The target is a thioredoxin domain-containing protein from Bacillaceae.

Target sequence: MEVADFAYTNQNGEEVSLSDFEGEYWLADMIFTSCPTVCPIMTPNMRELQDMAIAENLDLSFVSFSIDPENDTVEHLKGYTENIGVNDAYWDFLTGYDLEEIQAFALDSFKAPIEKTEDDFLHSTRFFLIDGEGKVVRIYDGLASDLSDIKADIQRTVK

Starting minibinder sequence: NPLRVTEEEMERYMREARRIAEIFENILEEADPEDYDVIREMRRDEMANAFRQFMRRVRRRNQ

A model of the two together, with the target as the first chain:
């Protein structure tokens, strides 16, 4: 399982590409800002993992791919990241593509389907740990209520 | 009090569950065997989410 090549736009209007992560670990998920169900669990969980990575001085970057790019514009993602209080120096929230593009990318990279439903999206609730060669090396439950095992595994893997 | 489920709520849930099964069946047909376990885990996640959304809609209506 390897991440496909990409070049997308983050919440600060900057281009972020796969090559920016060469030689580095990064943790990825798929979200949309209007998600009322799973993202209120996933995003705090990923934020707790970022807090741990900062506290342990780990070289770990964070990427959230929007699966609703029509609504999750650069400006909207900027406001979203400010409201949730993330340290965005090491966490990119990506947009700048259409639904068909992210559907193909997520299926190719993560084997994860994305489909718009009546008032929601089908999308993965997993966190994907990617190594410096673009290989998915770990897949974690993004809805876990206890992150202790995930934190320990990240510390062992990223060091 | 027991929760009442409307025919429309049940039909929507069943439609969503069938669509999830169809999507993942198609993915599994083309996937490498090394990915089967993770793809099946993702299917289980989506089925669980569909059920949670169904129950959320039922609970909100019964308030």
């Amino acid at each position: 399982m390897e991440v496909a090549d990409f070049a997308y736009t983050n919440q600060n209007g900057e281009e972020v590409s796969l090559s920016d992560f060469e030689g580095e670990y990064w943790l990825a998920d798929m979200i949309f800002t209007s998600c009322p169900t799973v993202c209120p669990i996933m995003t705090p969980n990923m934020r707790e993992l970022q807090d741990m990575a900062i506290a342990e001085n780990l070289d770990l970057s964070f990427v959230s791919f929007s699966i609703d790019p029509e609504n999750d514009t650069v400006e909207h993602l900027k406001g979203y990241t400010e409201n949730i209080g993330v340290n965005d120096a090491y966490w990119d929230f990506l947009t700048g593509y259409d639904l068909e593009e992210i559907q193909a990318f997520a299926l190719d990279s993560f084997k994860a389907p994305i489909e718009k439903t009546e008032d929601d999206f089908l999308h993965s609730t997993r966190f994907f740990l990617i190594d410096g060669e673009g290989k998915v090396v770990r897949i974690y439950d993004g809805l876990a209520s206890d992150l202790s095992d995930i934190k320990a595994d990240i510390q062992r893997t990223v060091k | 009090n027991p929760l009442r489920v409307t025919e429309e709520e049940m039909e929507r849930y069943m439609r969503e569950a069938r669509r999830i099964a169809e999507i993942f069946e198609n993915i599994l047909e083309e996937a490498d065997p090394e990915d089967y376990d993770v793809i099946r885990e993702m299917r289980r996640d989506e089925m669980a989410n569909a059920f949670r959304q169904f129950m959320r809609r039922v609970r909100r209506r019964n308030q």

Every structure and every effect on binding described here is computed, not measured.

The first candidate makes the mutations R12K, I27W and D45W in the starting design, which is the template until a candidate outscores it. In the binder, Arg12 forms salt bridges with the target's Glu118 and Asp119, Ile27 rests against Leu107 and Pro113, and Asp45 pairs with Arg126. Predicted binding is greatly reduced, and no reliable bound arrangement emerges. Two bulky indoles may be hard to accommodate, particularly when one replaces a charge partner.

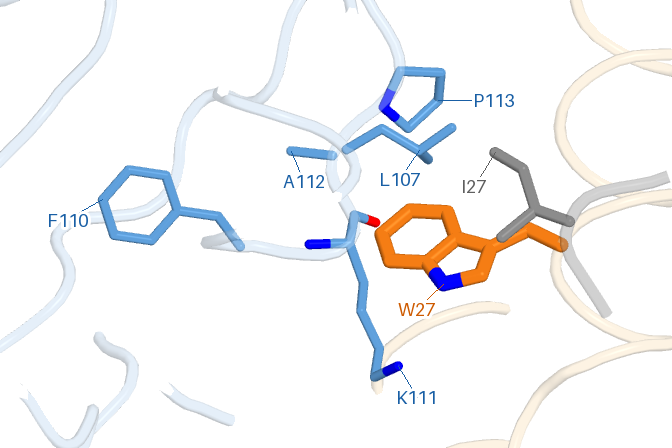
The I27W site, with the old side chain in gray, the new one in orange, and target residues including Leu107 and Pro113 in blue. Here and below, any dashes link polar atoms that lie close in one sampled model; a bond that most other predictions lack is treated as absent in the text.

The next candidate combines R12K, E34Q and V38P. Arg12 holds the target's acidic loop, while on the binder's second helix Glu34 grazes target Met1 and Val38 meets target Ile139. It scores far below the template, and its position on the target is uncertain. Proline lacks the amide hydrogen that a helix uses for backbone bonding, so local distortion is a plausible cause.

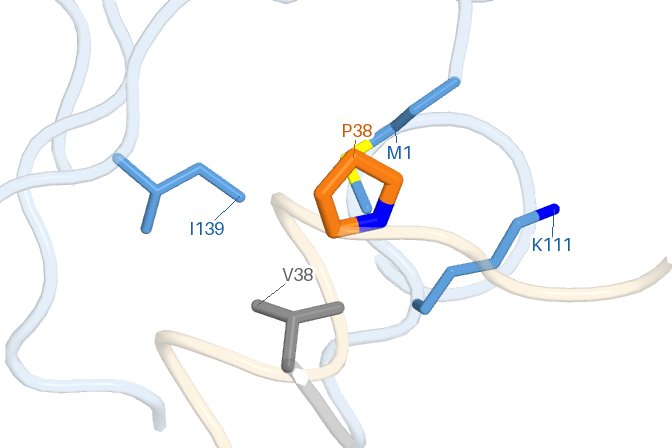
V38P laid onto the template's pose, near target Met1, Lys111 and Ile139.

I23Y, D45G and E46P alter both helices. Binder Ile23 lies against target Pro113 and Glu115, Asp45 pairs with Arg126, and Glu46 contacts Leu122 and His123, hydrogen-bonding to the latter's backbone. Predicted affinity is much lower, with no dependable model of the complex. Adjacent glycine and proline, both poor helix formers, probably unsettle the second helix.

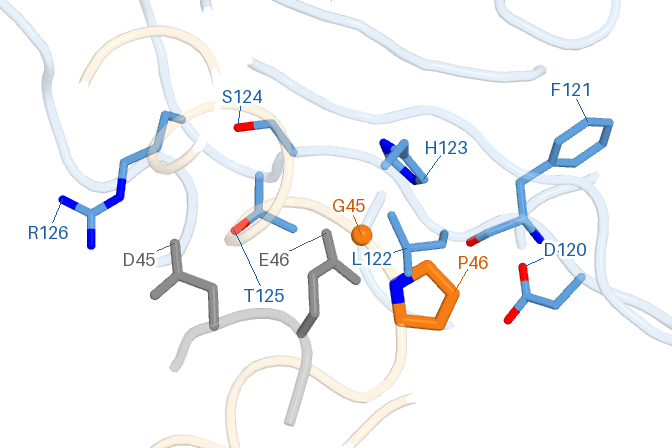
E46P and D45G superimposed on the template's pose, beside target Leu122, His123 and Arg126.

V38I, M42K and E46D run along one face of the second helix. Binder Val38 touches target Ile139, Met42 nestles against Ala112 and Phe128, and Glu46 reaches Leu122 and His123. The result is a far poorer predicted binder that cannot be placed with confidence. A lysine charge in methionine's nonpolar surroundings could be costly, although its effect is not separated from the others.

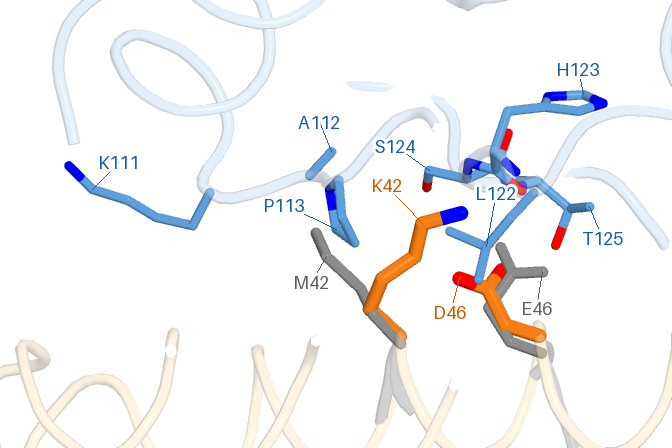
M42K and E46D in the template's pose, with target Ala112, Leu122 and His123.

Another candidate carries R12F, R19K and V38L. The binder's Arg12 pairs with target Glu118 and Asp119, its Arg19 pairs with Glu115, and its Val38 contacts Ile139. By the score this candidate is far inferior, and its contacts are unresolved. Phenylalanine cannot replace the salt bridges of Arg12, which may matter more than the two conservative substitutions.

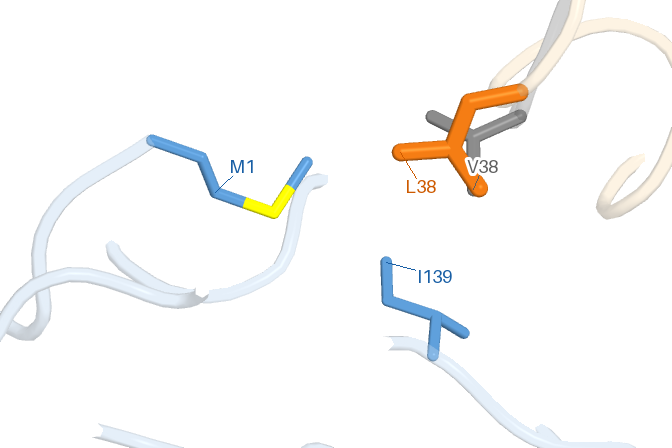
V38L with target Met1 and Ile139.

D35E, E41Q and M42T replace the binder residues that meet, respectively, target Lys111, Arg126, and the Ala112 and Phe128 patch. Predicted binding falls sharply, and no convincing complex is found. Glutamine gives up a salt bridge, and short, branched threonine probably cannot fill the space that methionine occupies.

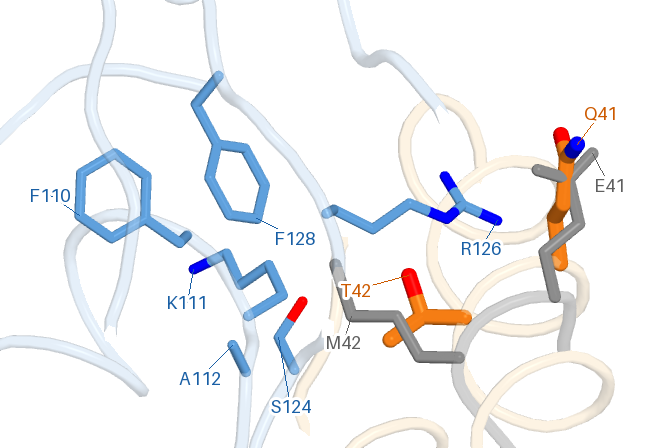
M42T and E41Q near target Ala112, Arg126 and Phe128.

The mutations A21M, I23K and N49L come next. Binder Ala21 has no persistent contact, Ile23 covers target Pro113 and Glu115, and Asn49 only brushes target Thr37 and Val38. The candidate scores far below the template and has no well-defined binding mode. Lysine may cover the proline ring less well than isoleucine does, but the cause is not isolated.

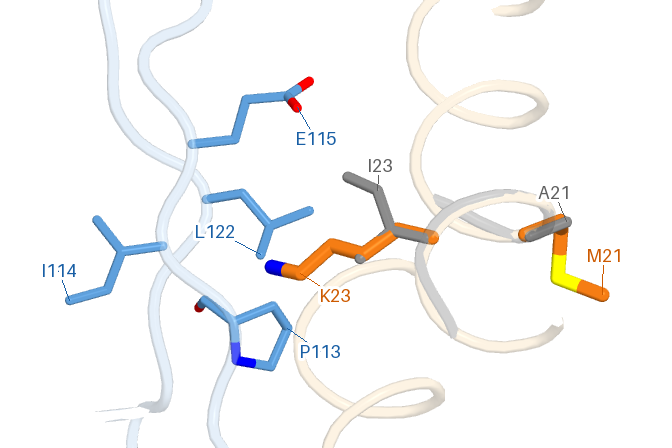
I23K and A21M overlaid on the template's pose, with target Pro113, Glu115 and Leu122.

D35Y, D45Y and E46L exchange three binder acids for uncharged side chains. Asp35 leans on target Lys111, Asp45 bridges to Arg126, and Glu46 bonds to the backbone of His123. Predicted affinity is far lower, and the geometry is too uncertain to interpret. Removing negative charge beside the target's lysine and arginine is one possible explanation.

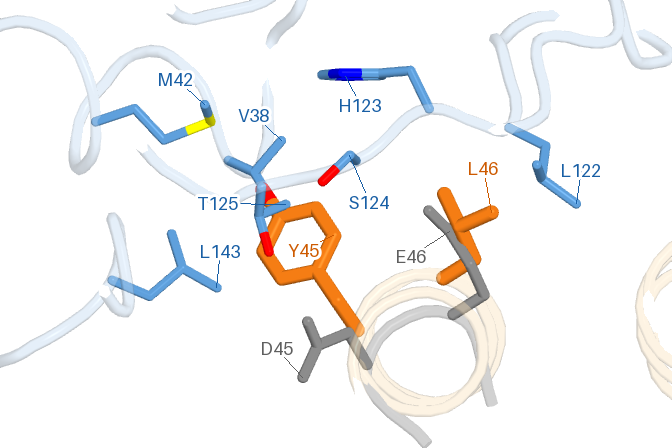
E46L and D45Y in the template's pose, near target Leu122, His123 and Thr125.

With E41Q, M42V and E46Q, two acids become amides and a nonpolar side chain shortens. Binder Glu41 pairs with target Arg126, Met42 contacts Ala112 and Phe128, and Glu46 lies along Leu122 and His123. This is a much poorer predicted binder, with no trustworthy placement. As with the earlier threonine, a short branched residue at position 42 accompanies a lost salt bridge, and either could be responsible.

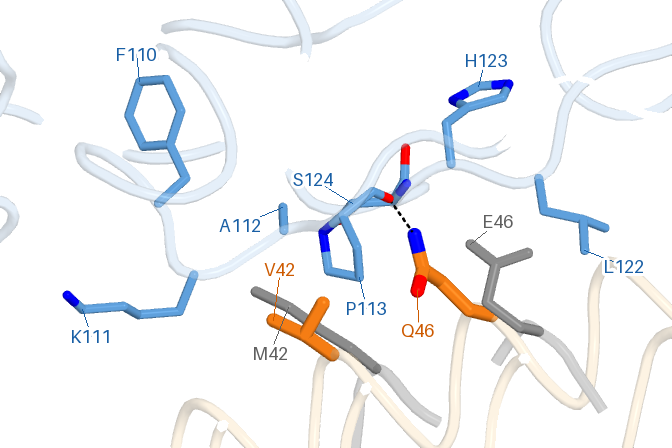
E46Q and M42V with target Ala112, Leu122 and His123.

I23F, I39T and E41D change the binder's contacts with target Pro113 and Glu115, with Lys111, and with Arg126, in that order. Predicted binding is strongly reduced, and the model does not settle on a complex. The phenyl ring may crowd the target loop, while the two smaller residues may fall short of their partners.

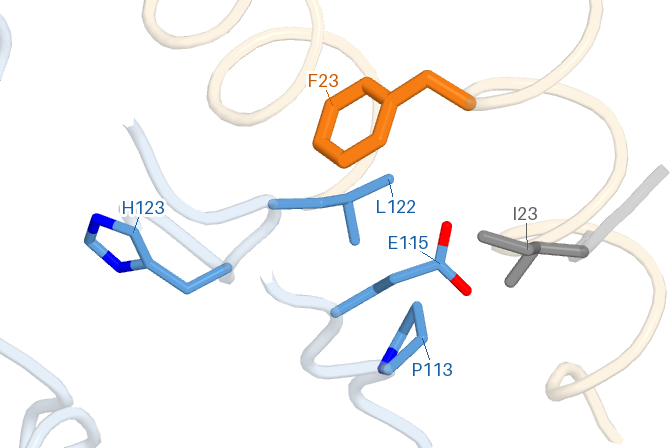
I23F laid onto the template's pose, beside target Pro113, Glu115 and Leu122.

The following candidate brings together V38T, E41F and R52K. Binder Val38 sits against target Ile139, Glu41 pairs with Arg126, and Arg52 skims the target's Val38 and Leu143. It is far inferior by the score and yields no reliable structure. A polarity mismatch seems likely, since a hydroxyl enters a nonpolar contact while a hydrophobic ring replaces a charge partner.

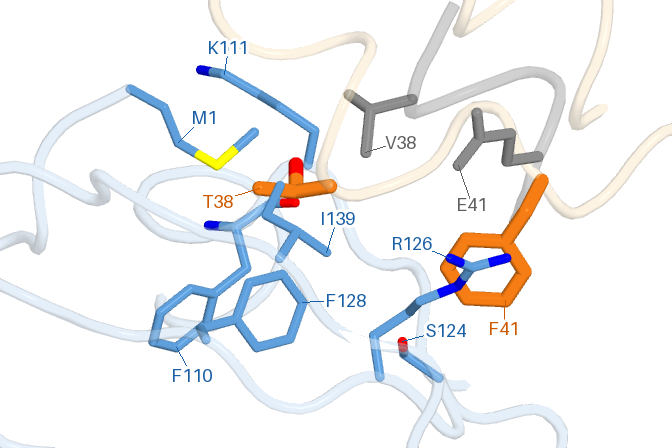
V38T and E41F in the template's pose, near target Arg126, Phe128 and Ile139.

R15K, F24I and D45E each preserve charge or hydrophobicity. Binder Arg15 forms a salt bridge with target Glu118, Phe24 lies on Pro113, and Asp45 pairs with Arg126. Predicted affinity is much lower, and there are no dependable contacts to explain why. Shape and reach may matter here, as isoleucine lacks the flat aromatic face that fits well against proline.

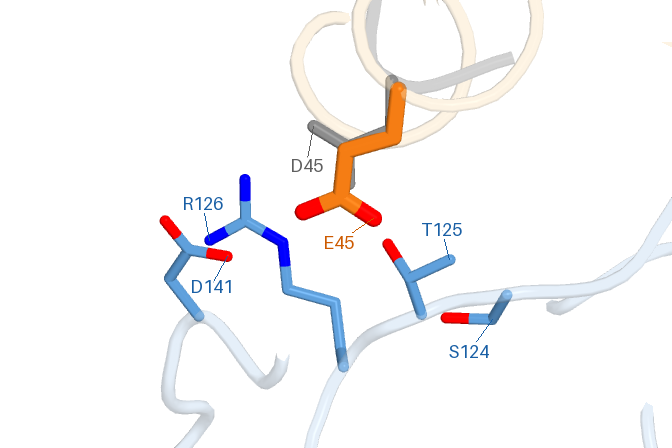
D45E superimposed on the template's pose, with target Thr125, Arg126 and Asp141.

R18A, E46Y and R52M are tried together. Binder Arg18 makes no lasting contact, Glu46 touches target Leu122 and bonds to the His123 backbone, and Arg52 lightly meets target Val38 and Leu143. Predicted binding is improved, and the candidate becomes the template with all three mutations.

Tyr46 lies against target Pro113, Leu122, His123 and Ser124 and hydrogen-bonds to the backbones of Pro113 and Ser124. Met52 settles onto target Thr37 and Val38. Elsewhere, binder Gln53 gains contact with Asp120 and a bond to the Phe121 backbone, while Arg19 loses its packing against Glu115 but keeps the salt bridge. Tyrosine plausibly suits this site because its ring covers nonpolar surface while its hydroxyl links two stretches of the loop. Methionine's packing may also contribute, so the gain belongs to the set.

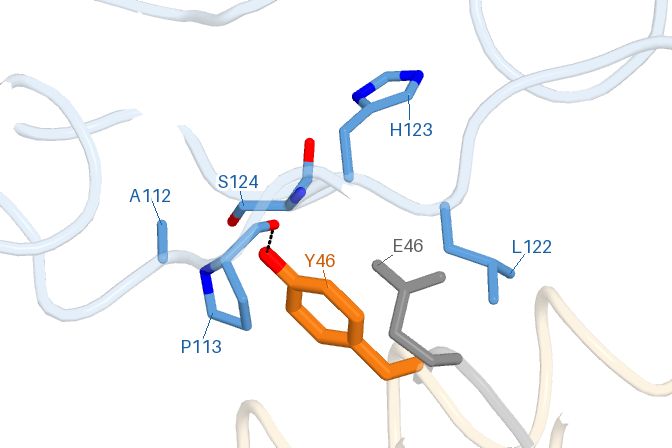
E46Y among target Ala112, Pro113, Leu122, His123 and Ser124.

The new template receives R19A, D45Y and Y46T. Its Arg19 and Asp45 form salt bridges with target Glu115 and Arg126, and Tyr46 spans the loop between Pro113 and Ser124. The candidate scores far below it, with no credible bound arrangement. Both salt bridges are forfeited, and threonine, despite its hydroxyl, is presumably too short to stand in for tyrosine.

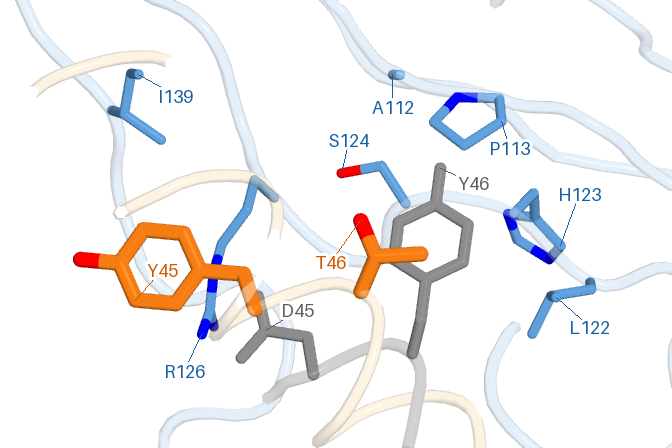
Y46T and D45Y with target Pro113, Ser124 and Arg126.

I20M, E41D and Q53R follow. Binder Ile20 touches target Leu122, Glu41 pairs with Arg126, and Gln53 rests on Asp120 while hydrogen-bonding to Thr117 and the Phe121 backbone. Predicted affinity is lower. Met20 adds contact with target Glu115, and Arg53 touches Leu122 and forms a salt bridge with Asp120, but the glutamine's hydrogen bonds disappear. Asp41 scarcely reaches Arg126, binder Met42 shifts from Ala112 to Lys111, and Ile23 loses Glu115. The new contacts apparently do not repay these losses.

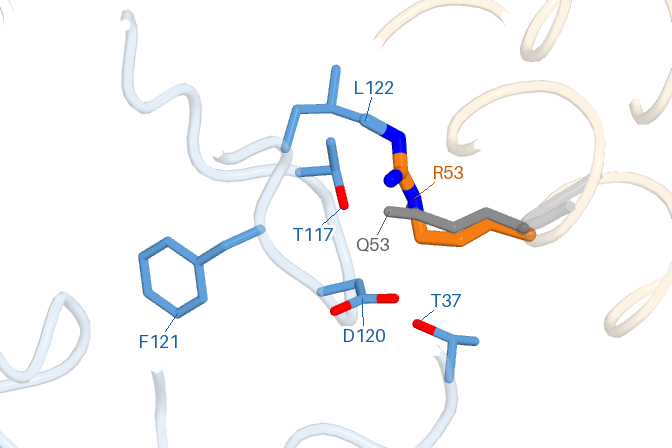
Q53R near target Thr117, Asp120, Phe121 and Leu122.

The next mutations are F24Y, I27V and N49L. In the template, Phe24 lies on target Pro113, Ile27 contacts Leu107 and Pro113, and Asn49 touches Leu122. The candidate is superior by the score and takes over as the template, carrying all three forward.

Tyr24 keeps the proline contact and adds a hydrogen bond to the backbone of target Lys111, the residue that Val27 now leans on. Leu49 reaches target Val38 and His123 as well as Leu122. Binder Arg12 also gains a bond to Thr117, and Tyr46 a contact with Ala112. The added backbone bond and broader nonpolar packing are likely contributors, though neither is tested alone. N49L also appeared with A21M and I23K, which suggests that the earlier drop came from those companions or depended on the older template.

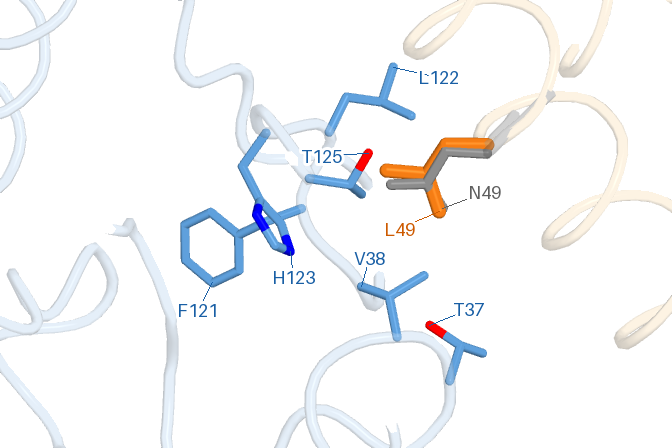
N49L with target Val38, Leu122 and His123.

R12E, E41D and R56Q act on three charged binder residues. Arg12 bonds to target Thr117 and pairs with Glu118 and Asp119, Glu41 pairs with Arg126, and Arg56 lies against Pro36. Predicted binding is reduced. Glu12 now faces the like charge of Glu118, while Asp41 only grazes Arg126 and Gln56 only grazes Thr37. Binder Glu16 and Met52 also lose contact with target Thr117 and Val38, respectively. Repulsion and insufficient reach probably act together.

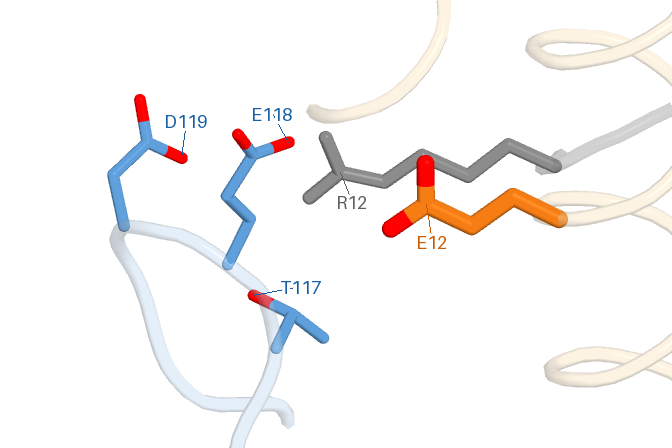
R12E beside target Thr117, Glu118 and Asp119.

D45S, R56Q and R57P all fall in the second helix, where Asp45 pairs with target Arg126, Arg56 contacts Pro36, and Arg57 brushes Asp119. The candidate scores far below the template. Ser45 keeps a hydrogen bond to Arg126 without the charge pairing, and neither Gln56 nor Pro57 holds a steady contact. On the first helix, Arg12, Glu16 and Ile23 lose target Asp119, Thr117 and Glu115, respectively. Such distant losses suggest that the binder shifts, perhaps because proline distorts its helix.

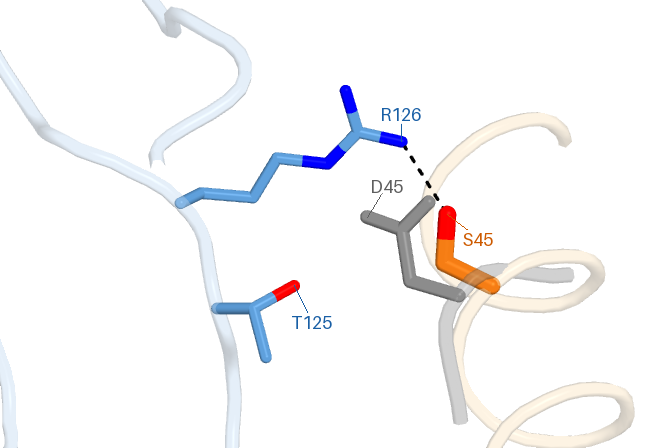
D45S with target Thr125 and Arg126.

Another candidate combines V27L, E41Q and Y46W. Binder Val27 touches target Lys111, Glu41 pairs with Arg126, and Tyr46 bonds to the backbones of Pro113 and Ser124. It is a poorer predicted binder. Leu27 reaches target Leu107 and Pro113, and Gln41 touches Arg126 without a salt bridge. Trp46 spreads onto Ile114 and Glu115 and bonds to the His123 backbone in place of tyrosine's partners. The hydrogen bonds from binder Tyr24 to Lys111 and Arg12 to Thr117 vanish, as does Glu16's contact with Thr117. The larger side chains may gain surface at the expense of well-aligned polar contacts.

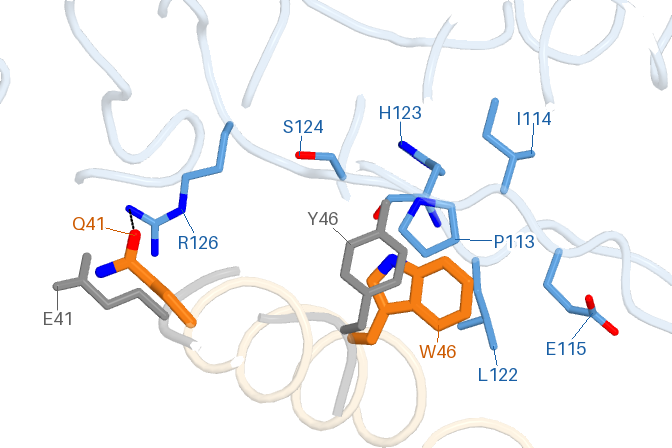
Y46W and E41Q with target Pro113, Glu115, His123 and Arg126.

The best design overall is the template carrying R18A, F24Y, I27V, E46Y, N49L and R52M. It scores far above the starting design, and its interface is predicted with confidence.

Final sequence: NPLRVTEEEMERYMREAARIAEIYENVLEEADPEDYDVIREMRRDYMALAFMQFMRRVRRRNQ

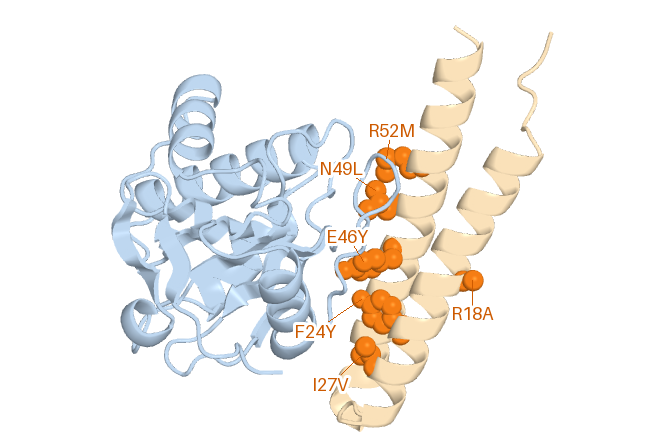
The final complex, with the target in pale blue, the binder in pale orange, and side chains that differ from the start as orange spheres.

The predictions favor a binder that covers the target loop from Lys111 to Ser124 and hydrogen-bonds to its backbone. Tyrosines at binder positions 24 and 46 do both. Around them, nonpolar side chains are preferred: Ile20 and Leu49 on target Leu122, Ile23 on Pro113, Val27 on Lys111, Met42 on Ala112 and Phe128, and Met52 on target Thr37 and Val38. Complementary polar groups complete the interface, with binder Arg12 and Arg19 facing the acidic Glu115, Glu118 and Asp119, Glu41 and Asp45 facing Arg126, and Gln53 bonding to the Phe121 backbone.

The predictions disfavor candidates that shorten or neutralize binder Glu41, replace Asp45, reverse the charge at position 12, put a short or charged residue at 42, exchange Tyr46 for threonine or tryptophan, or place proline in the second helix. Because the mutations were all made in groups, these preferences are inferences, best supported where the modelled contacts and the outcomes agree.